A nanobody against a Filimonas tetratricopeptide repeat protein

A tryptophan sits on one of the helices of our target, a tetratricopeptide repeat-containing protein from Filimonas. The site around it mixes isoleucines and a phenylalanine with amide and acidic side chains.

Here is the target: MKNTARFQHAFEAANDNNNHEAAIELYNLEIINDPNNYVAWNNRGISRVQLGIEQENRDLILDGISDFRKALEIADKNSIKGHDNAEANLEWANKILTDFD

And here is our starting binder, a nanobody: QVQLQESGGGLVQPGGSLRLSCAASGFKISWLPIGWFRQAPGKEREFVAASSEFGGITNYADSVKGRFTISTDNAKNTVYLQMNSLNSGDTAVYYCAASNSPPFISTSSGGYGYWGQGTQVTVSS

Numbering runs sequentially along each chain, without an antibody scheme. Every structure and outcome we discuss is a model's prediction, untested by experiment.

At the start, the binder's W31, in CDR1, lies against target I53, I96, D99 and F100. Its F54, in CDR2, rests on target W92 and K95, while CDR3 reaches target N15, Q50, E54, N85, A88 and W92. Each mutant is built on the best design so far and compared with it, and we keep its substitutions only if it does better.

Carrying L to T at position 32 and N to S at position 100, the first mutant is predicted to bind far more weakly than the start. Binder L32 in CDR1 only grazes target Q50, I53 and W92, while N100 in CDR3 hydrogen-bonds to the backbone of target N15. Serine may be too short for that bond, but the mutant cannot be placed reliably, and either substitution could be responsible.

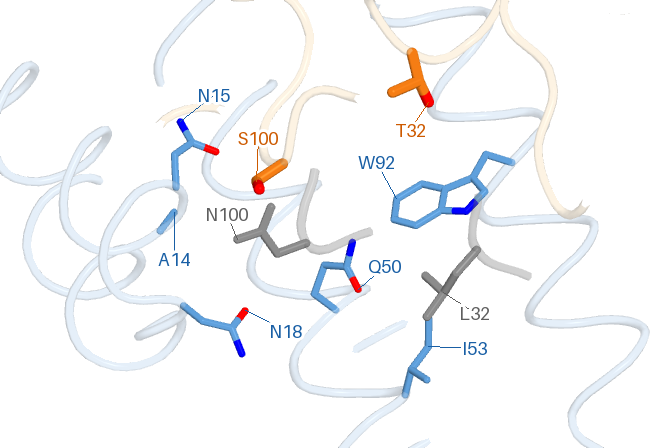
Positions 32 (L to T) and 100 (N to S), old side chains gray and new orange, with target residues including N15, Q50 and W92 in blue. These views use one predicted model apiece and draw its polar contacts as dashes; the description keeps to bonds found in a majority of the models.

G to N at position 26 is expected to weaken binding. This CDR1 residue trades a faint contact with target I53 for one with target E56. That explains little, though the loop may need glycine's flexibility.

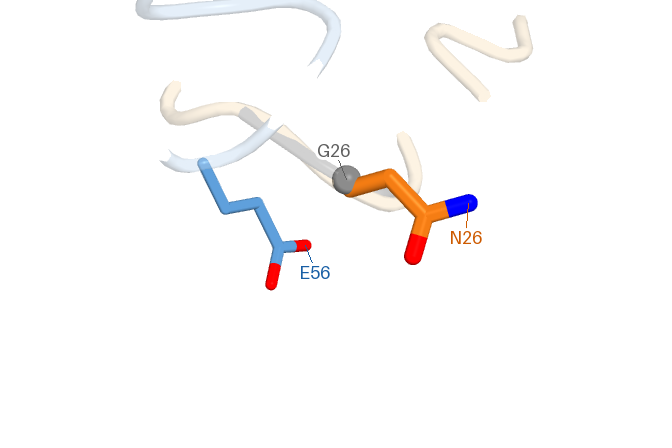
G to N at position 26, beside target E56.

Consider N to D at position 100 with F to I at position 104. Predicted affinity drops sharply, and no dependable complex emerges. Aspartate's side chain cannot donate asparagine's hydrogen bond to the backbone of target N15, and isoleucine removes the ring lying on target N85 and A88. Either CDR3 change could matter.

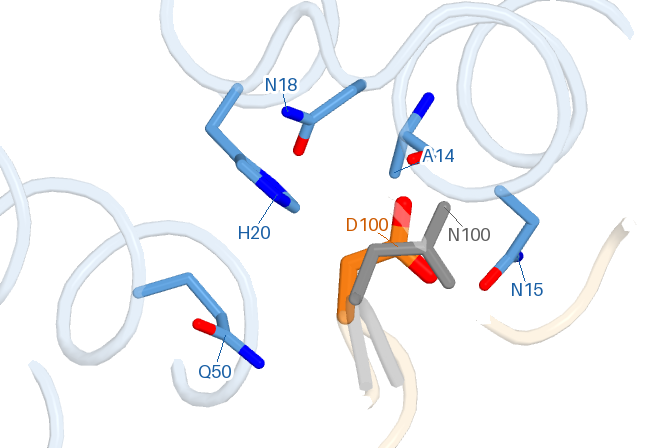
N to D at position 100, near target N15, N18 and Q50.

With I to S at position 57 and S to K at position 101, the nanobody is modelled as a stronger binder, and we keep both. Position 57, in CDR2, has no lasting target contact either way. In CDR3, lysine settles against target N15, which serine only brushes. That added reach may explain the gain, although neither substitution is tried alone.

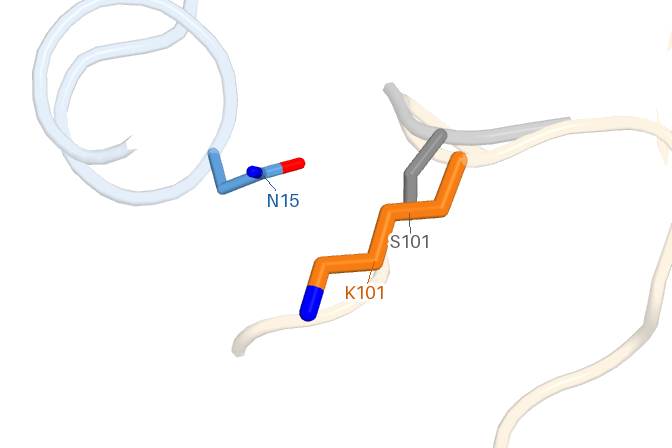
S to K at position 101, beside target N15.

S to G at position 99 is expected to leave binding about as it is. This CDR3 residue's backbone hydrogen bond to target Q50 fades to a slight touch, apparently at little cost. Serine stays in the best design so far.

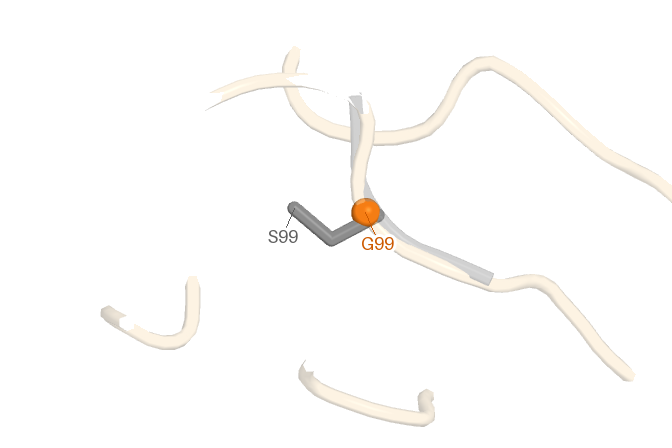
S to G at position 99, with no target residue close enough to draw.

Take F to Y at position 54 with S to D at position 99. Modelled affinity is greatly lowered. Tyrosine keeps phenylalanine's contacts with target W92 and K95, but position 99 loses its bond to target Q50, and binder N100 switches from target N15 to N18. Since glycine gives up the same Q50 bond harmlessly, aspartate may be disturbing the loop more widely, though tyrosine could share the blame.

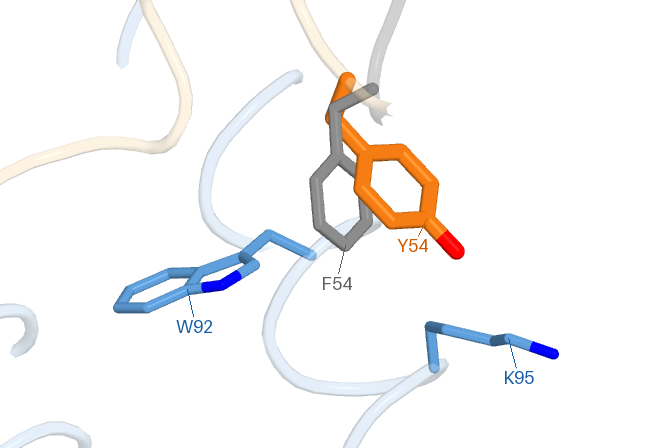
F to Y at position 54, with target W92 and K95.

Carrying S to R at position 30 and S to G at position 99, the mutant is predicted to be a stronger binder, and both go forward. In CDR1, serine hardly reaches target K95 and D99, whereas arginine forms a salt bridge with that aspartate. Binder Q1 also gains a backbone hydrogen bond with target E54, and binder F27 meets target I53. Glycine again gives up the bond to target Q50. Since it is neutral alone, the new charge pair is the likely source of the gain.

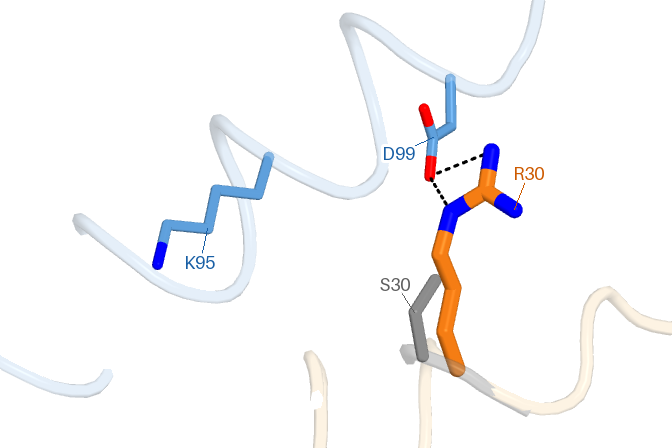
S to R at position 30, with target K95 and D99.

W to V at position 31, together with E to L at position 53, is expected to weaken binding severely. The mutant has no trustworthy placement. Binder W31 spans a hydrophobic patch, target I53, I96 and F100, and hydrogen-bonds to target D99. Valine is presumably too small to replace it, but binder E53 in CDR2 leans on target W92, so that substitution may hurt too.

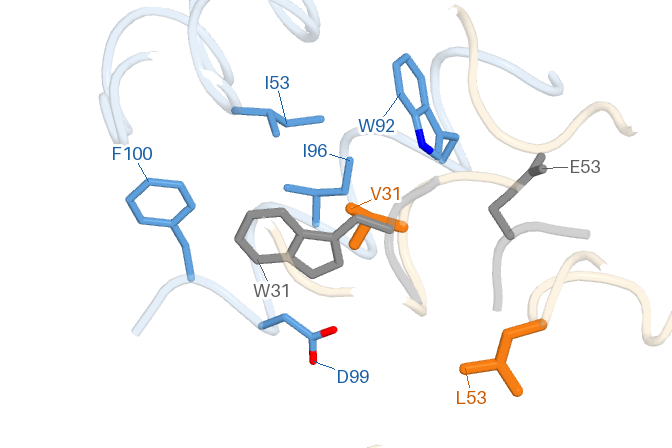
W to V at position 31 and E to L at position 53, overlaid on the earlier pose with target I53, W92, I96, D99 and F100.

Consider K to F at position 101. Computed affinity falls. Where lysine contacts target N15, the ring also reaches target A14, N43 and I46. Elsewhere, however, binder F27 and L32 leave target I53, and binder Q1 loses its backbone bond. Extra local contact seems to come at the expense of the overall fit.

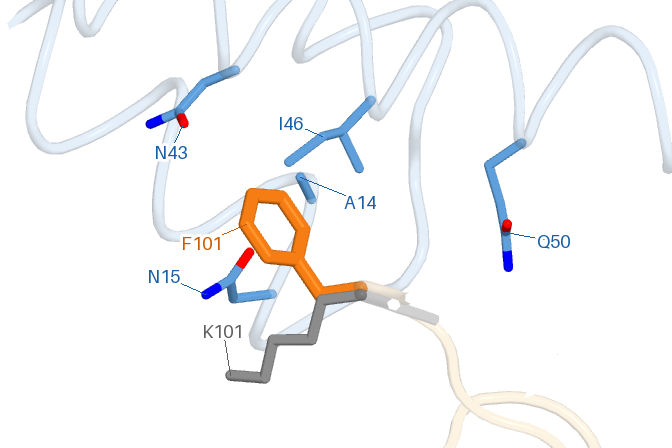
K to F at position 101, among target A14, N15, N43 and I46.

With R to Q at position 30 and Y to F at position 114, the nanobody is predicted to be a much weaker binder. The salt bridge to target D99 becomes a hydrogen bond. In CDR3, phenylalanine still lies against target E54, but lacks tyrosine's hydrogen bonds to target Q50 and E54 and its contact with N18. Both polar losses plausibly contribute.

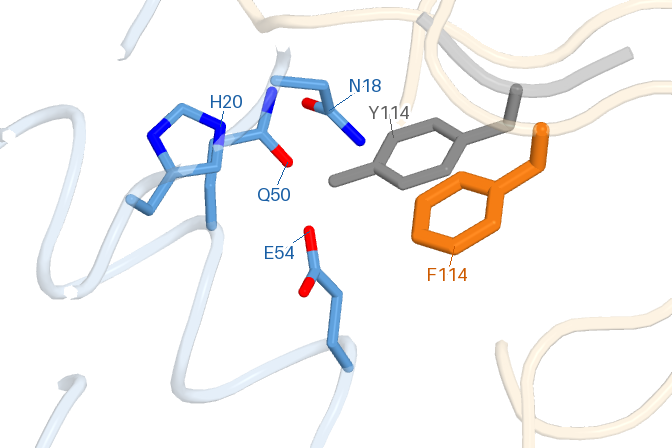
Y to F at position 114, with target N18, Q50 and E54.

R to K at position 30 plus L to S at position 32 is expected to impair binding greatly, and the binding geometry becomes uncertain. Lysine keeps the charge that pairs with target D99 but lacks arginine's forked tip, and serine removes a hydrophobic side chain that now rests on target I53. We cannot separate the two effects.

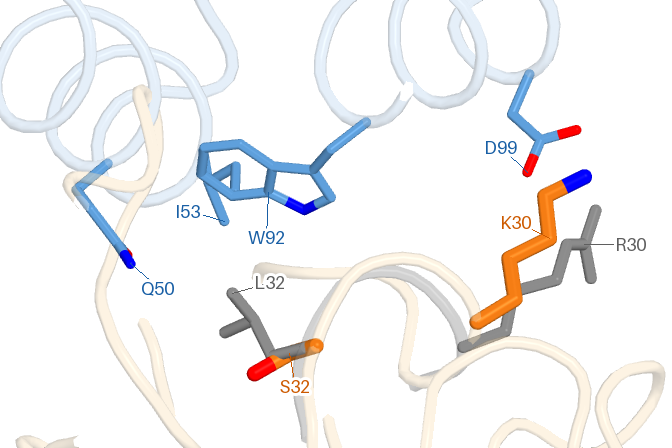
R to K at position 30 and L to S at position 32, overlaid on the earlier pose with target Q50, I53, W92 and D99.

Now take Y to T at position 114. Predicted affinity is lowered. Tyrosine lies against target N18 and E54 and hydrogen-bonds to Q50 and E54, while threonine merely skims N18. A hydroxyl apparently needs the ring's reach to be useful here.

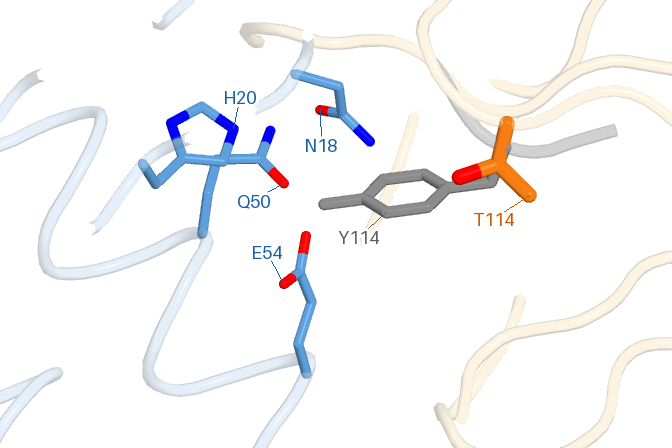
Y to T at position 114, with target N18, Q50 and E54.

Carrying G to T at position 26 and E to D at position 53, the binder is modelled as far weaker. Position 26 stays at the fringe, near target E56, while the shorter aspartate loses glutamate's contact with target W92. Binder Y114 also loses its bond to target Q50. Reduced reach and a stiffer CDR1 could both contribute.

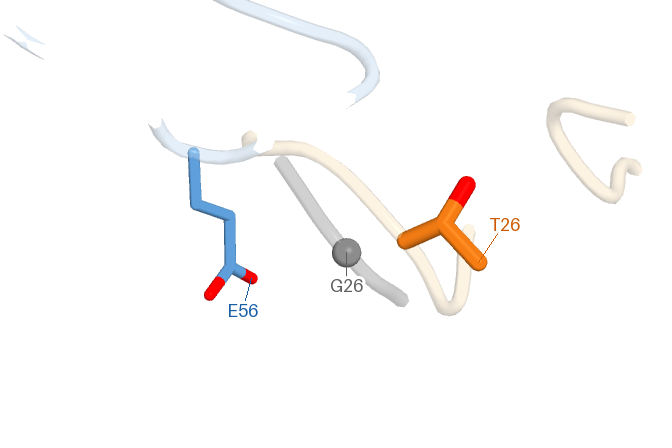
G to T at position 26, beside target E56.

G to L at position 110 is expected to weaken binding. Either residue in this CDR3 position scarcely meets target N15, so local contacts offer no explanation. Binder Q1, F27 and K28 all lose interactions, suggesting that the added bulk shifts how the nanobody sits.

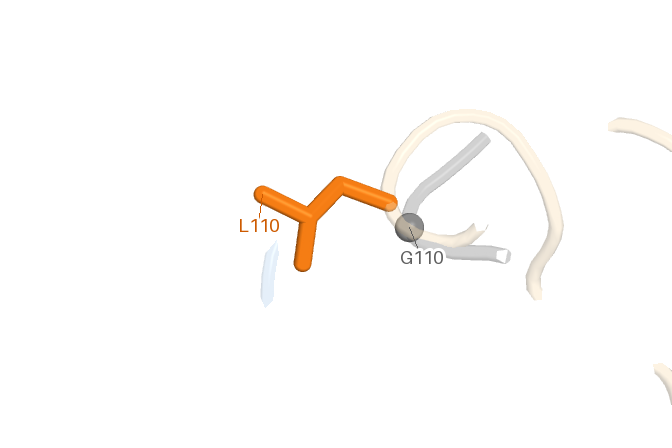
G to L at position 110, with no target residue near enough to show.

Consider F to H at position 54. Modelled affinity goes down. Phenylalanine lies against target K95 and I96, whereas histidine retains only K95. A more polar ring is presumably a poorer partner for isoleucine.

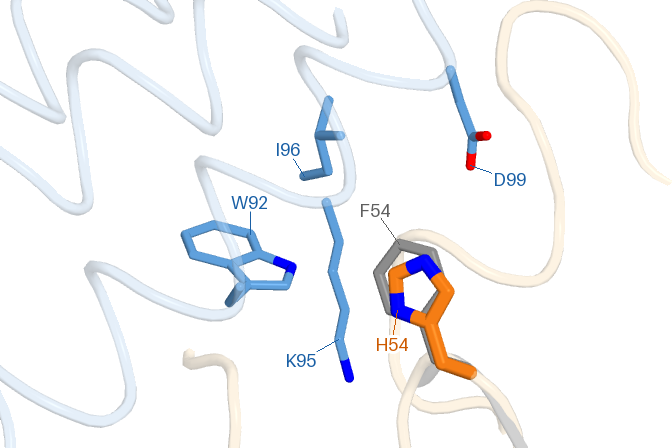
F to H at position 54, with target W92, K95 and I96.

With K to N at position 101 and F to E at position 104, the mutant is predicted to be a weaker binder. Asparagine replaces lysine's packing against target N15 with a hydrogen bond, and position 104 now has no persistent contact before or after. Binder F27, E53 and F54 each lose a contact while others form, so the cause may be indirect.

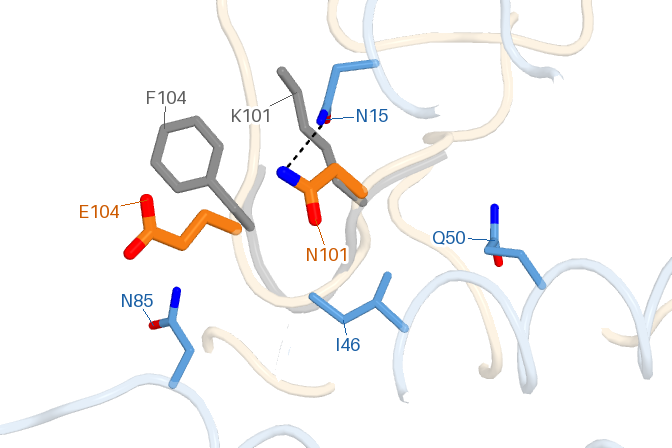
K to N at position 101 and F to E at position 104, with target N15, I46, Q50 and N85.

F to D at position 54 with G to L at position 99 is expected to weaken binding substantially. Aspartate gives up the ring's contact with target I96 and only grazes K95, despite their opposite charges. Leucine, like glycine, hardly engages target Q50. Losing the hydrophobic ring fits the histidine result, though leucine may also strain CDR3.

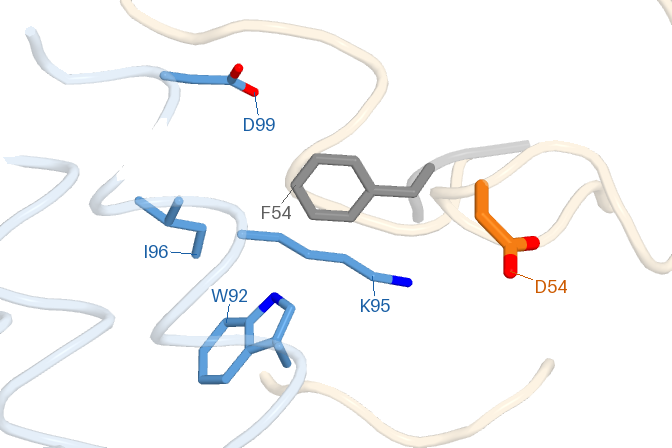
F to D at position 54, with target W92, K95, I96 and D99.

Consider P to L at position 103. Predicted affinity rises, and this becomes the best design so far. Proline only brushes target A88 and N89, while leucine nestles against N85 and A88. Binder F54 regains target W92, and binder K101 hydrogen-bonds to target N15. The longer nonpolar side chain, or a freer CDR3 backbone, seems to improve the fit.

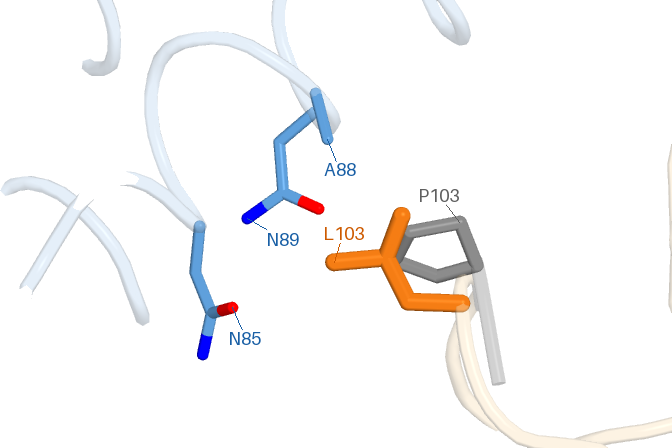
P to L at position 103, with target N85, A88 and N89.

Carrying F to H at position 54 and L to E at position 103, the nanobody is expected to be a weaker binder. Histidine keeps target K95 but loses W92 and I96, and glutamate abandons leucine's contacts with target N85 and A88. Histidine is already unfavorable alone, so glutamate's share is unclear.

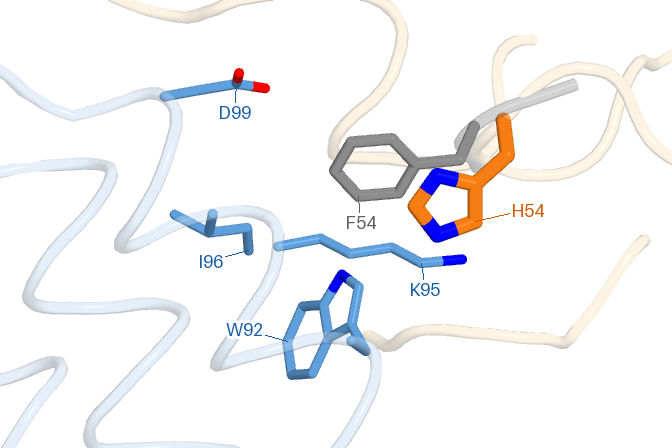
F to H at position 54, near target W92, K95 and I96.

The best design overall therefore carries S to R at position 30, I to S at position 57, S to G at position 99, S to K at position 101 and P to L at position 103. It is predicted to bind far better than the start, with a confidently modelled interface.

Here is its sequence: QVQLQESGGGLVQPGGSLRLSCAASGFKIRWLPIGWFRQAPGKEREFVAASSEFGGSTNYADSVKGRFTISTDNAKNTVYLQMNSLNSGDTAVYYCAAGNKPLFISTSSGGYGYWGQGTQVTVSS

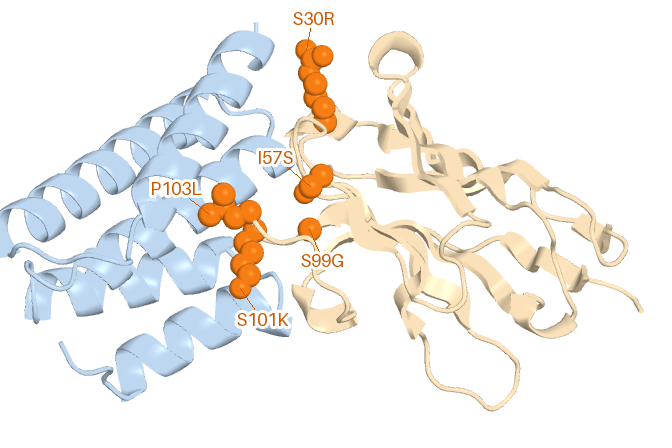
The whole final complex, target pale blue and binder pale orange, with side chains that differ from the start as orange spheres.

So what does this target want? The predictions favor a hydrophobic center, with binder W31 over target I53, I96 and F100, binder L32 beside it, and binder F54 against target W92, K95 and I96. They favor leucine at position 103 for target N85 and A88. Around these, they favor polar side chains with enough reach: binder R30 for target D99, binder E53 for target W92, binder N100 and K101 for target N15, and binder Y114 for target Q50 and E54. The case for the binder's W31, L32, E53 and N100 rests on contacts and paired substitutions, so it is less certain.

The predictions argue against polar replacements at binder position 54, a short side chain at 114, phenylalanine at 101, and replacing the glycines at 26 and 110. They favor new contacts that leave the rest of the interface in place.